Scientist: The target is a core-binding (CB) domain-containing protein from an unclassified Sphingomonas, possibly just one domain of it: MQANAKGVAAGAGGRFELAFAAQFKGGASQPASALPPPDIRDMTPREMADYGFRLFGEGAIDIHTLHRFRRELIATAGTPAADIKMDFAAQARDRLAHLDEVFEPKSSTSYRSLRRLLDFARS

The starting nanobody, numbered sequentially along its chain like the target, is: QVQLVESGGGLVQAGGSLRLSCAASGFTISNYNMYWYRQAPGKEREWVAAISYNGDSTEYADSVKGRFTISRDNAKNTVYLQMNSLKPEDTAVYYCYVLYWEPYWGQGTQVTVSA

Folding the sequences together gives this model.
């Protein structure tokens, strides 16, 4: 729940805004992290992994969701490909559509972690 | 089923050119970065080139920079590798790769560059 007024526009659950949202005047002094949350529609594999580690350390996502944030970095590690921008939200939607087509249970770790990742996409 | 099928390999003399194609099926490549790898005999598979999902960014291994060009045609669901100024050291099986649902590799296409 948002406690305080810096509800910036993230549909991202737990809040992109919350990576950001220490909000406003809110319970804490305005931290340096008042910058807008990253937009997972325009991030590199390296940036996405770094964001995932931060969210995991803050308790905003579980280990399975963290692995979703890191998968492309792992696939491209050691190469400059880790620094090419991607739209992780579009990928996640496409992957969820595939899971729906094959009747993957919505309770599965695969499904839930992709859904959780989408909480961090801005429309 | 997700498939990547490479084509365009062959035998070419040093200094020559080849254009490889990677035709994807079972998914639409437009949301995915696409990659070329190669594996020379007795060596580990190594990354060669990458192209972003929308084509705006490309990256290359140092050994091929300036000679190879990766491109994509999302309407044809295909990725290309233009290889110019080929050297015997470029001899390898070339693989297309994507991390879609899971890692998918093509079957590879042989490129042989004779001295």
């Amino acid at each position: 729940m948002q406690a305080n007024a810096k509800g910036v526009a993230a549909g991202a659950g737990g809040r992109f805004e919350l990576a950001f949202a220490a909000q406003f005047k809110g319970g804490a002094s305005q931290p340096a992290s008042a910058l807008p949350p990253p937009d997972i529609r325009d991030m590199t594999p390296r940036e996405m992994a770094d964001y995932g580690f931060r969210l995991f350390g803050e308790g905003a996502i579980d280990i399975h969701t963290l692995h979703r944030f890191r998968r492309e970095l792992i696939a491209t590690a050691g190469t400059p490909a880790a620094d090419i921008k991607m739209d992780f939200a579009a990928q996640a939607r496409d992957r969820l559509a595939h899971l729906d087509e094959v009747f993957e249970p919505k309770s599965s770790t695969s499904y839930r972690s992709l859904r959780r990742l989408l909480d961090f996409a801005r429309s | 089923q997700v498939q990547l099928v490479e084509s365009g390999g062959g035998l070419v003399q040093a200094g020559g050119s080849l254009r490889l194609s990677c035709a994807a099926s079972g998914f639409t490549i437009s949301n995915y970065n696409m990659y070329w790898y190669r594996q020379a005999p007795g060596k580990e598979r190594e990354w060669v080139a990458a192209i972003s999902y929308n084509g705006d960014s490309t990256e290359y291994a140092d050994s091929v920079k300036g000679r190879f060009t990766i491109s994509r045609d999302n309407a044809k669901n295909t990725v290309y590798l233009q290889m110019n100024s080929l050297k015997p050291e470029d001899t390898a099986v070339y693989y297309c790769y994507v991390l879609y649902w899971e890692p998918y590799w093509g079957q590879g296409t042989q490129v042989t560059v004779s001295a």

Where do they meet?

Colleague: On the target's helical stretches R68 to T76 and A90 to L99, and the segment between them. That middle part offers nonpolar surface at P80, A81, I84 and M86, while the flanks carry charges such as R71, E72, D94 and R95. All structures and binding effects here are computed, not measured.

Scientist: What does N33H do to the nanobody?

Colleague: Predicted binding is sharply reduced. In CDR1, N33 rests against target M86, and with histidine the variant has no reliable pose. The ring may be too bulky, though no new contacts are available to confirm that.

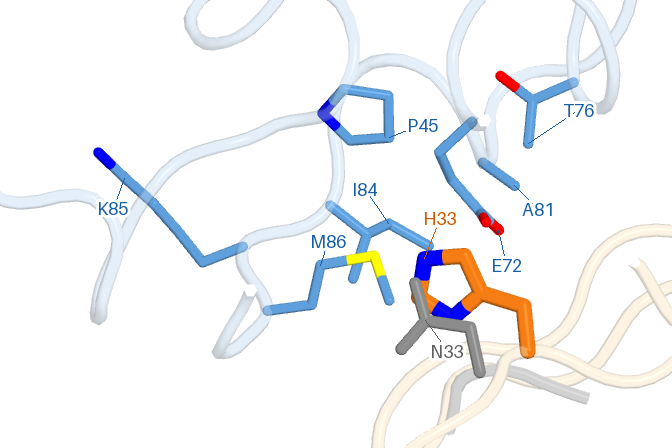
N33H near target E72, I84 and M86, with the old side chain gray, the new one orange and target residues blue. Each close-up shows one of several predicted models, with close polar atoms joined by dashes; the description keeps to bonds found in a majority of the models.

Scientist: And Y53V, in CDR2?

Colleague: Also a large predicted loss. Y53 lies against target M86, and the valine variant cannot be placed with confidence. Aromatic rings pair well with methionine, and a short branched side chain probably cannot cover the same surface.

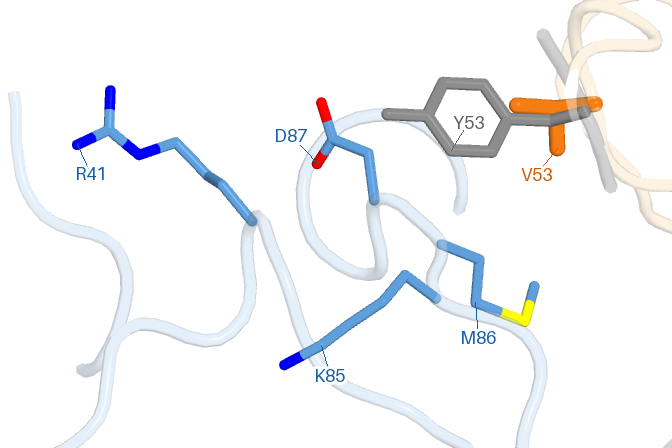
Y53V beside target K85, M86 and D87.

Scientist: What about Y35F?

Colleague: It is expected to be a weaker binder. Y35, in CDR1, hydrogen-bonds to target E72 and leans on T76 and A81. The variant's pose is uncertain, but only the hydroxyl is removed, which suggests that group matters.

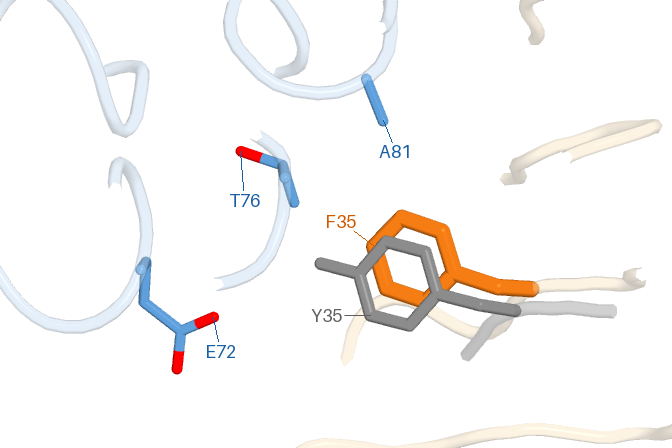
Y35F among target E72, T76 and A81.

Scientist: How does W101L fare in CDR3?

Colleague: Predicted binding is improved, and it becomes the incumbent. Tryptophan touches target R95 and L114. Leucine keeps R95 and the backbone hydrogen bond to R71, but trades L114 for H98 and L99. The nanobody's Y100 also gains target H98, while Y35 loses its bond to E72. The smaller side chain seems to settle better against this helix.

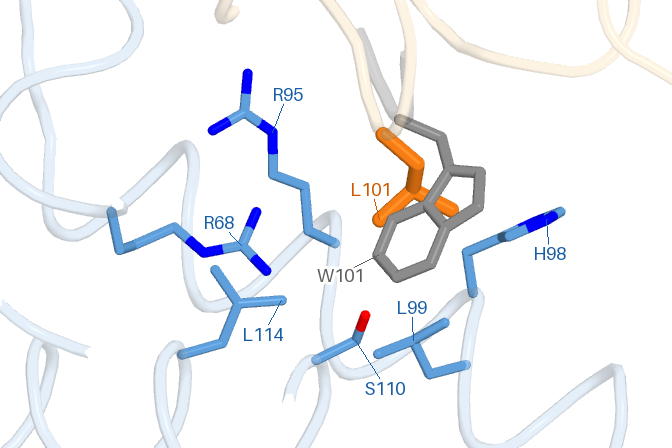
W101L with target R95, H98, L99 and L114.

Scientist: What happens when Y32S is added?

Colleague: A predicted gain, so it is carried forward. In CDR1, tyrosine contacts target Q91 and hydrogen-bonds to D94, whereas serine bonds to R95. The nanobody's Y35 recovers target E72, and Y100 moves against D94 and switches its backbone bond from R95 to R71. Its N31 loses a backbone bond to target Q91. Removing the ring may make room for Y100.

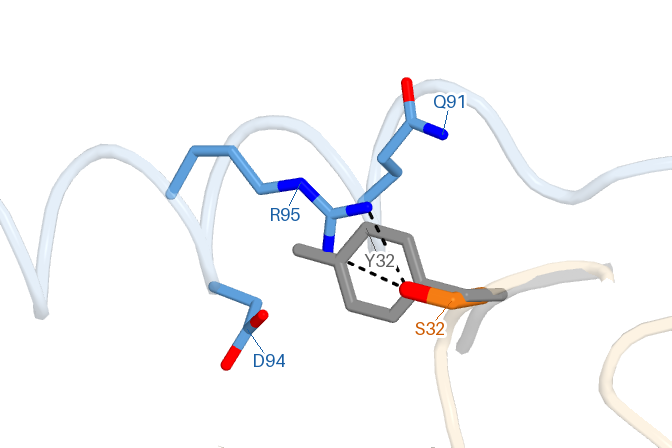
Y32S near target Q91, D94 and R95.

Scientist: And Y97I?

Colleague: Predicted binding is greatly reduced. Y97, in CDR3, only grazes target A75, and isoleucine has no consistent partner. The nanobody's Y35 and L99 gain contact with target E72 and A75, and Y100's backbone bond returns from R71 to R95. These shifts hardly explain so large a loss, though the ring might support the loop's shape.

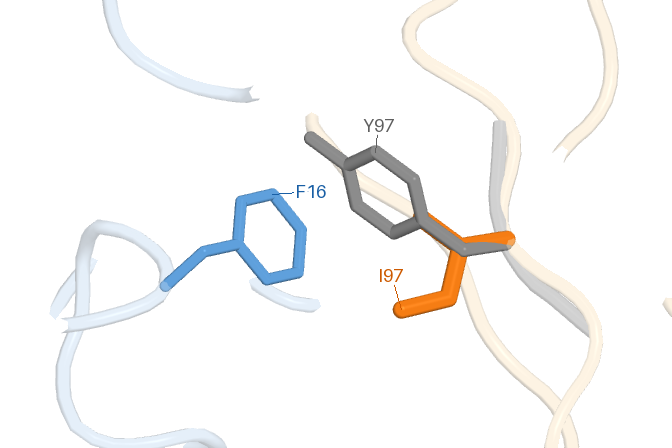
Y97I with target F16, the old binder laid onto the new pose.

Scientist: What does Y100D give?

Colleague: A much weaker predicted binder, with no trustworthy pose. The CDR3 tyrosine lies across target D94, R95 and H98, bonding to D94 and, through its backbone, to R71. Aspartate removes that broad surface and may put negative charge near D94.

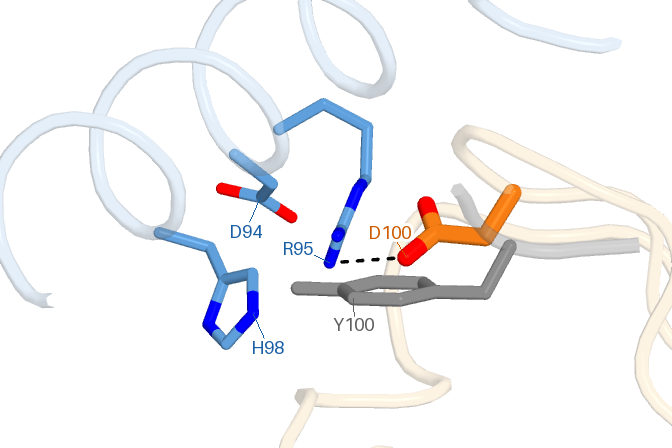
Y100D beside target D94, R95 and H98.

Scientist: And its neighbour, with L99V?

Colleague: Predicted binding is improved, making this the incumbent. Like leucine, valine sits against target R71 and E72, with a backbone bond to R95. The nanobody's Y100 loses its backbone bond to target R71. The contacts don't explain the gain, but a compact side chain may fit more easily.

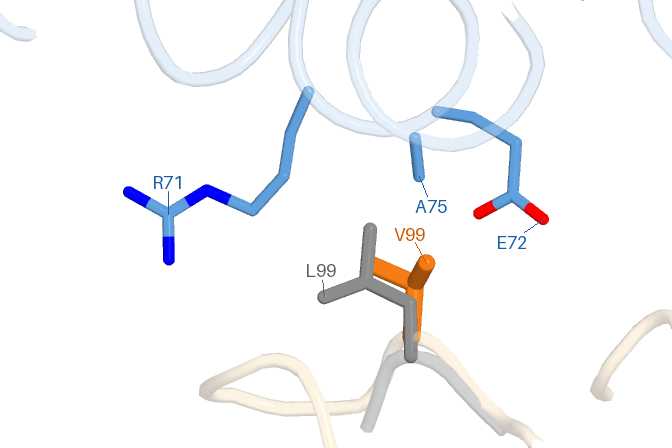
L99V against target R71, E72 and A75.

Scientist: What about N33S, in CDR1?

Colleague: A large predicted loss. Serine touches target M86 just as asparagine does, so the contacts offer no explanation. With both a larger and a smaller replacement faring badly, asparagine's particular shape or amide group seems to matter.

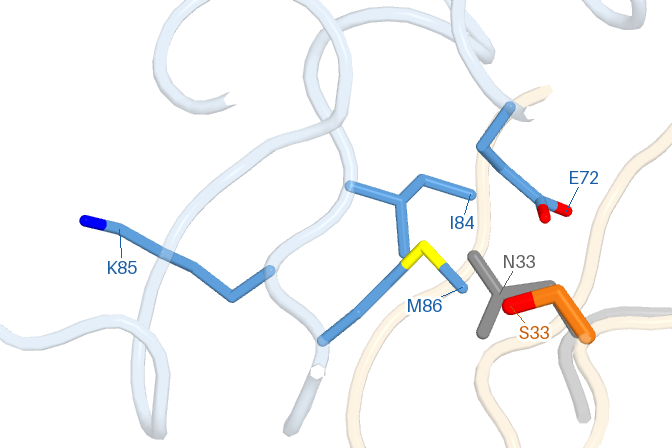
N33S near target E72, I84 and M86.

Scientist: How does L101I compare?

Colleague: Predicted binding is essentially unchanged, and leucine stays. Isoleucine keeps target R95, H98 and L99 and the backbone bond to R71, adding one to R68. Target R95 gains a bond from the nanobody's Y100 backbone but loses that from S32. Either aliphatic shape appears to suit this patch.

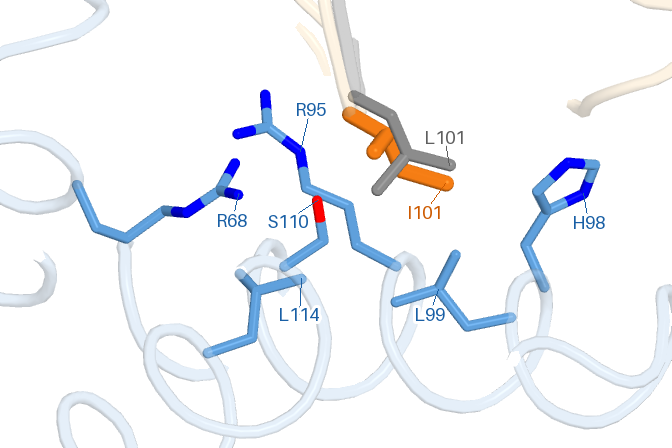
L101I with target R68, R95, H98 and L99.

Scientist: And Y100D on the present incumbent?

Colleague: Predicted binding is again sharply reduced. This time there is a pose: aspartate forms a salt bridge and a backbone bond with target R95, but gives up tyrosine's contacts with D94 and H98. The nanobody's N31 gains a bond to target D94, while S32 loses R95. A charge pair apparently cannot replace the ring and its hydroxyl.

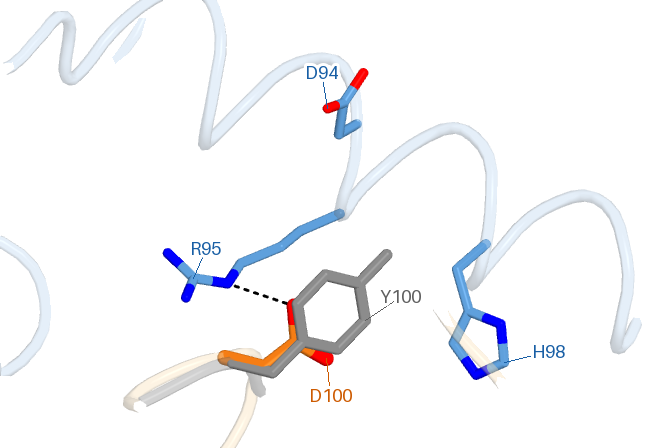
Y100D with target D94, R95 and H98.

Scientist: What does V99F do?

Colleague: It is expected to be a far weaker binder. Phenylalanine keeps target R71 and the backbone bond to R95 but loses E72, and the nanobody's L101 loses its backbone bond to target R71. Valine, leucine and phenylalanine fare in order of size, smallest best, suggesting limited room.

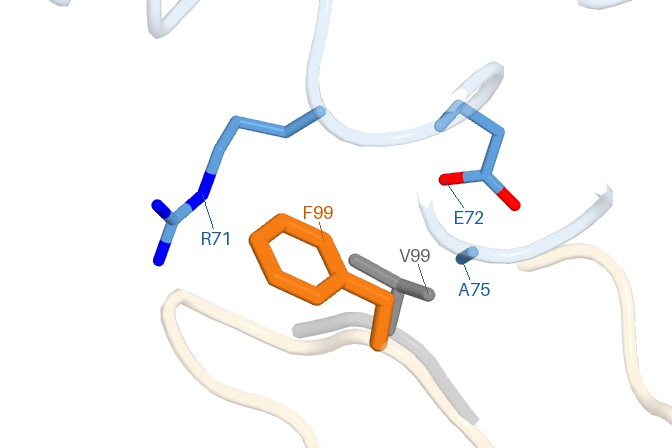
V99F against target R71, E72 and A75.

Scientist: And Y35W?

Colleague: A large predicted loss, with the pose unresolved. Tryptophan is bulkier and lacks the hydroxyl, so it probably cannot both fit against target T76 and A81 and bond to E72 as tyrosine does.

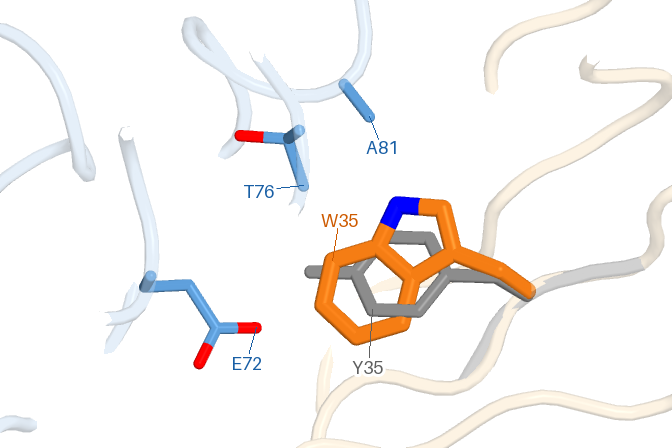
Y35W with target E72, T76 and A81, the variant laid onto the earlier design's pose.

Scientist: What if tryptophan returns, with L101W?

Colleague: Predicted binding is reduced. The ring touches target R68, R95 and S110, abandoning H98, L99 and the backbone bond to R71. The nanobody's S32 and V99 move their hydrogen bonds from target R95 to Q91, and Y100 loses H98. The bulk seems to shift the neighbouring contacts, consistent with the earlier preference for leucine.

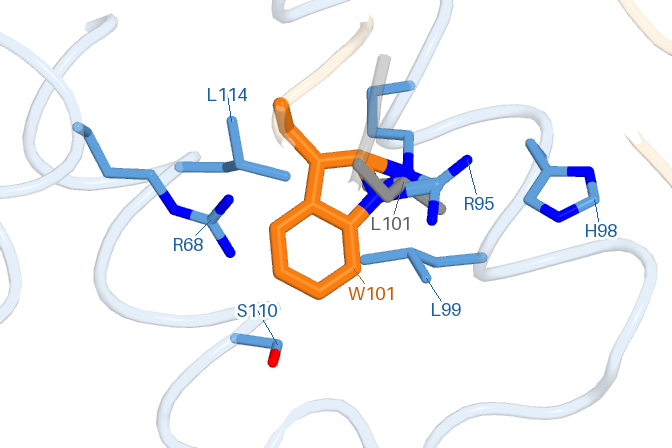
L101W with target R68, R95, H98, L99 and S110.

Scientist: How about N31T?

Colleague: This is expected to be a stronger binder, and it becomes the incumbent. In CDR1, asparagine touches only target A90. Threonine keeps that, extends to Q91 and D94, and hydrogen-bonds to R95. Its methyl and hydroxyl plausibly suit a helix face offering both contact surface and polar partners.

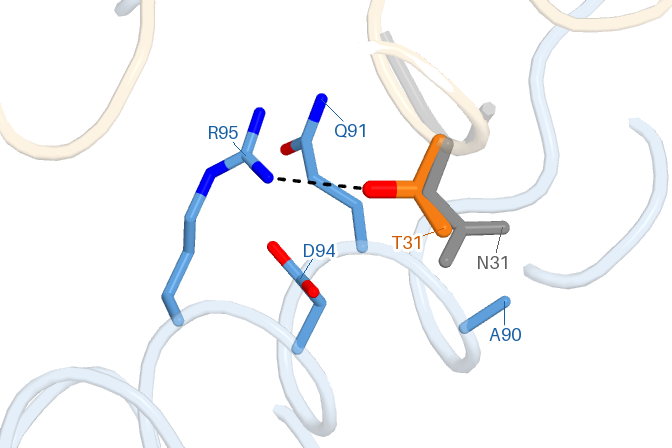
N31T along target A90, Q91, D94 and R95.

Scientist: And S52Y, in CDR2?

Colleague: Predicted binding is greatly reduced. Serine only brushes target I84 and K85, and the tyrosine variant finds no dependable pose. Light contact need not mean spare room, and the ring may crowd this target loop.

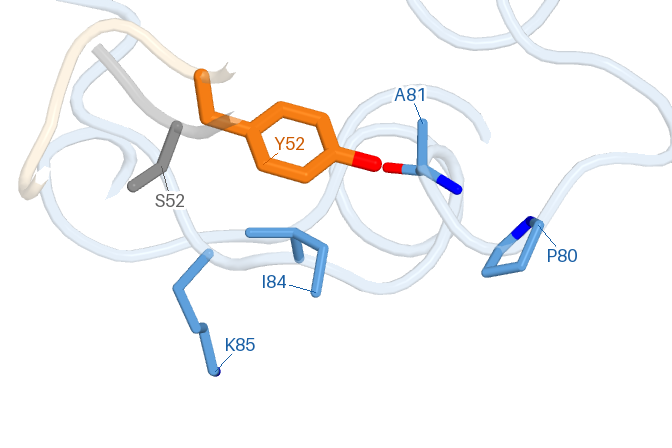
S52Y near target P80, A81, I84 and K85.

Scientist: What does P103D bring?

Colleague: No real change in predicted binding, so proline stays. This CDR3 proline has no lasting contact with the target, whereas aspartate touches target K6 and forms a salt bridge with R71. The cost of stripping water from those charges may offset their attraction.

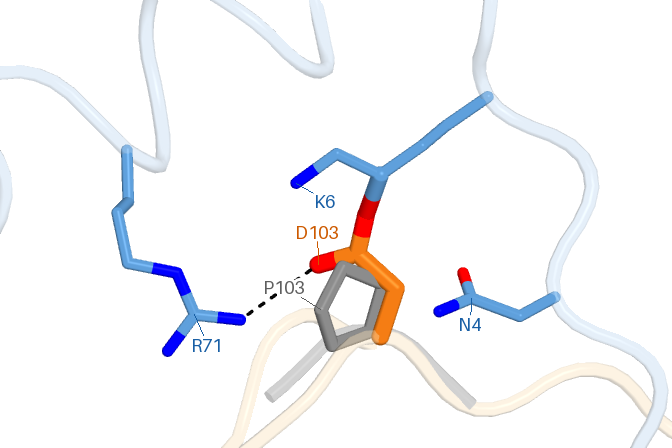
P103D with target N4, K6 and R71, the old binder laid onto the new pose.

Scientist: And E102P, next to it?

Colleague: Predicted binding stays about level, and the edit is not kept. Glutamate and proline both just skim target R71, so the negative charge here seems to contribute little.

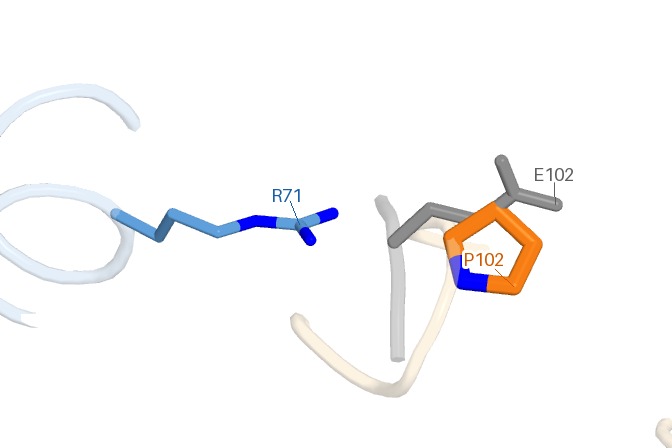
E102P beside target R71.

Scientist: What about T28S?

Colleague: Predicted binding is much the same, and threonine remains. Either residue makes only glancing contact with target D94, suggesting that the methyl group does little at this edge of CDR1.

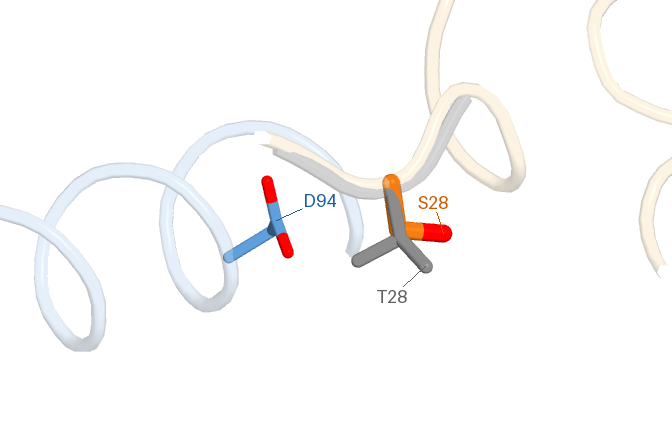
T28S near target D94.

Scientist: Which design is best overall?

Colleague: N31T+Y32S+L99V+W101L, which has a confidently modelled interface and is expected to be a much stronger binder than the start: QVQLVESGGGLVQAGGSLRLSCAASGFTISTSNMYWYRQAPGKEREWVAAISYNGDSTEYADSVKGRFTISRDNAKNTVYLQMNSLKPEDTAVYYCYVVYLEPYWGQGTQVTVSA

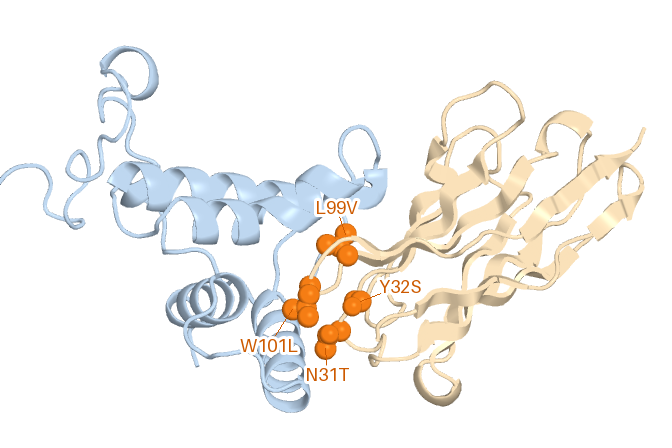
The whole final complex, with the target pale blue, the binder pale orange and side chains that differ from the start as orange spheres.

Scientist: So what does this target want from a binder?

Colleague: Along the target helix carrying R95, the predictions favor small hydroxyl-bearing side chains at nanobody positions 31 and 32, both bonding to R95. They favor tyrosine at 100, bonding to target D94 and covering H98, and leucine or isoleucine at 101, against H98 and L99. Facing target R71 and E72, they favor compact valine at 99 and the tyrosine hydroxyl at 35.

They also favor keeping the nanobody's N33 and Y53 against target M86, Y97 beside A75, and a small residue at 52. Nanobody Y37 bonds to the backbone of target A75, while W47, A50 and E59 cover the T79 to I84 stretch, though no variant tests these.

The predictions argue against bulkier rings at nanobody positions 33, 35, 52, 99 and 101, and against trading Y100 for a charge. The edits at 28, 102 and 103 bring no predicted gain, even with a new salt bridge. Close fit appears to count for more here than added size or charge.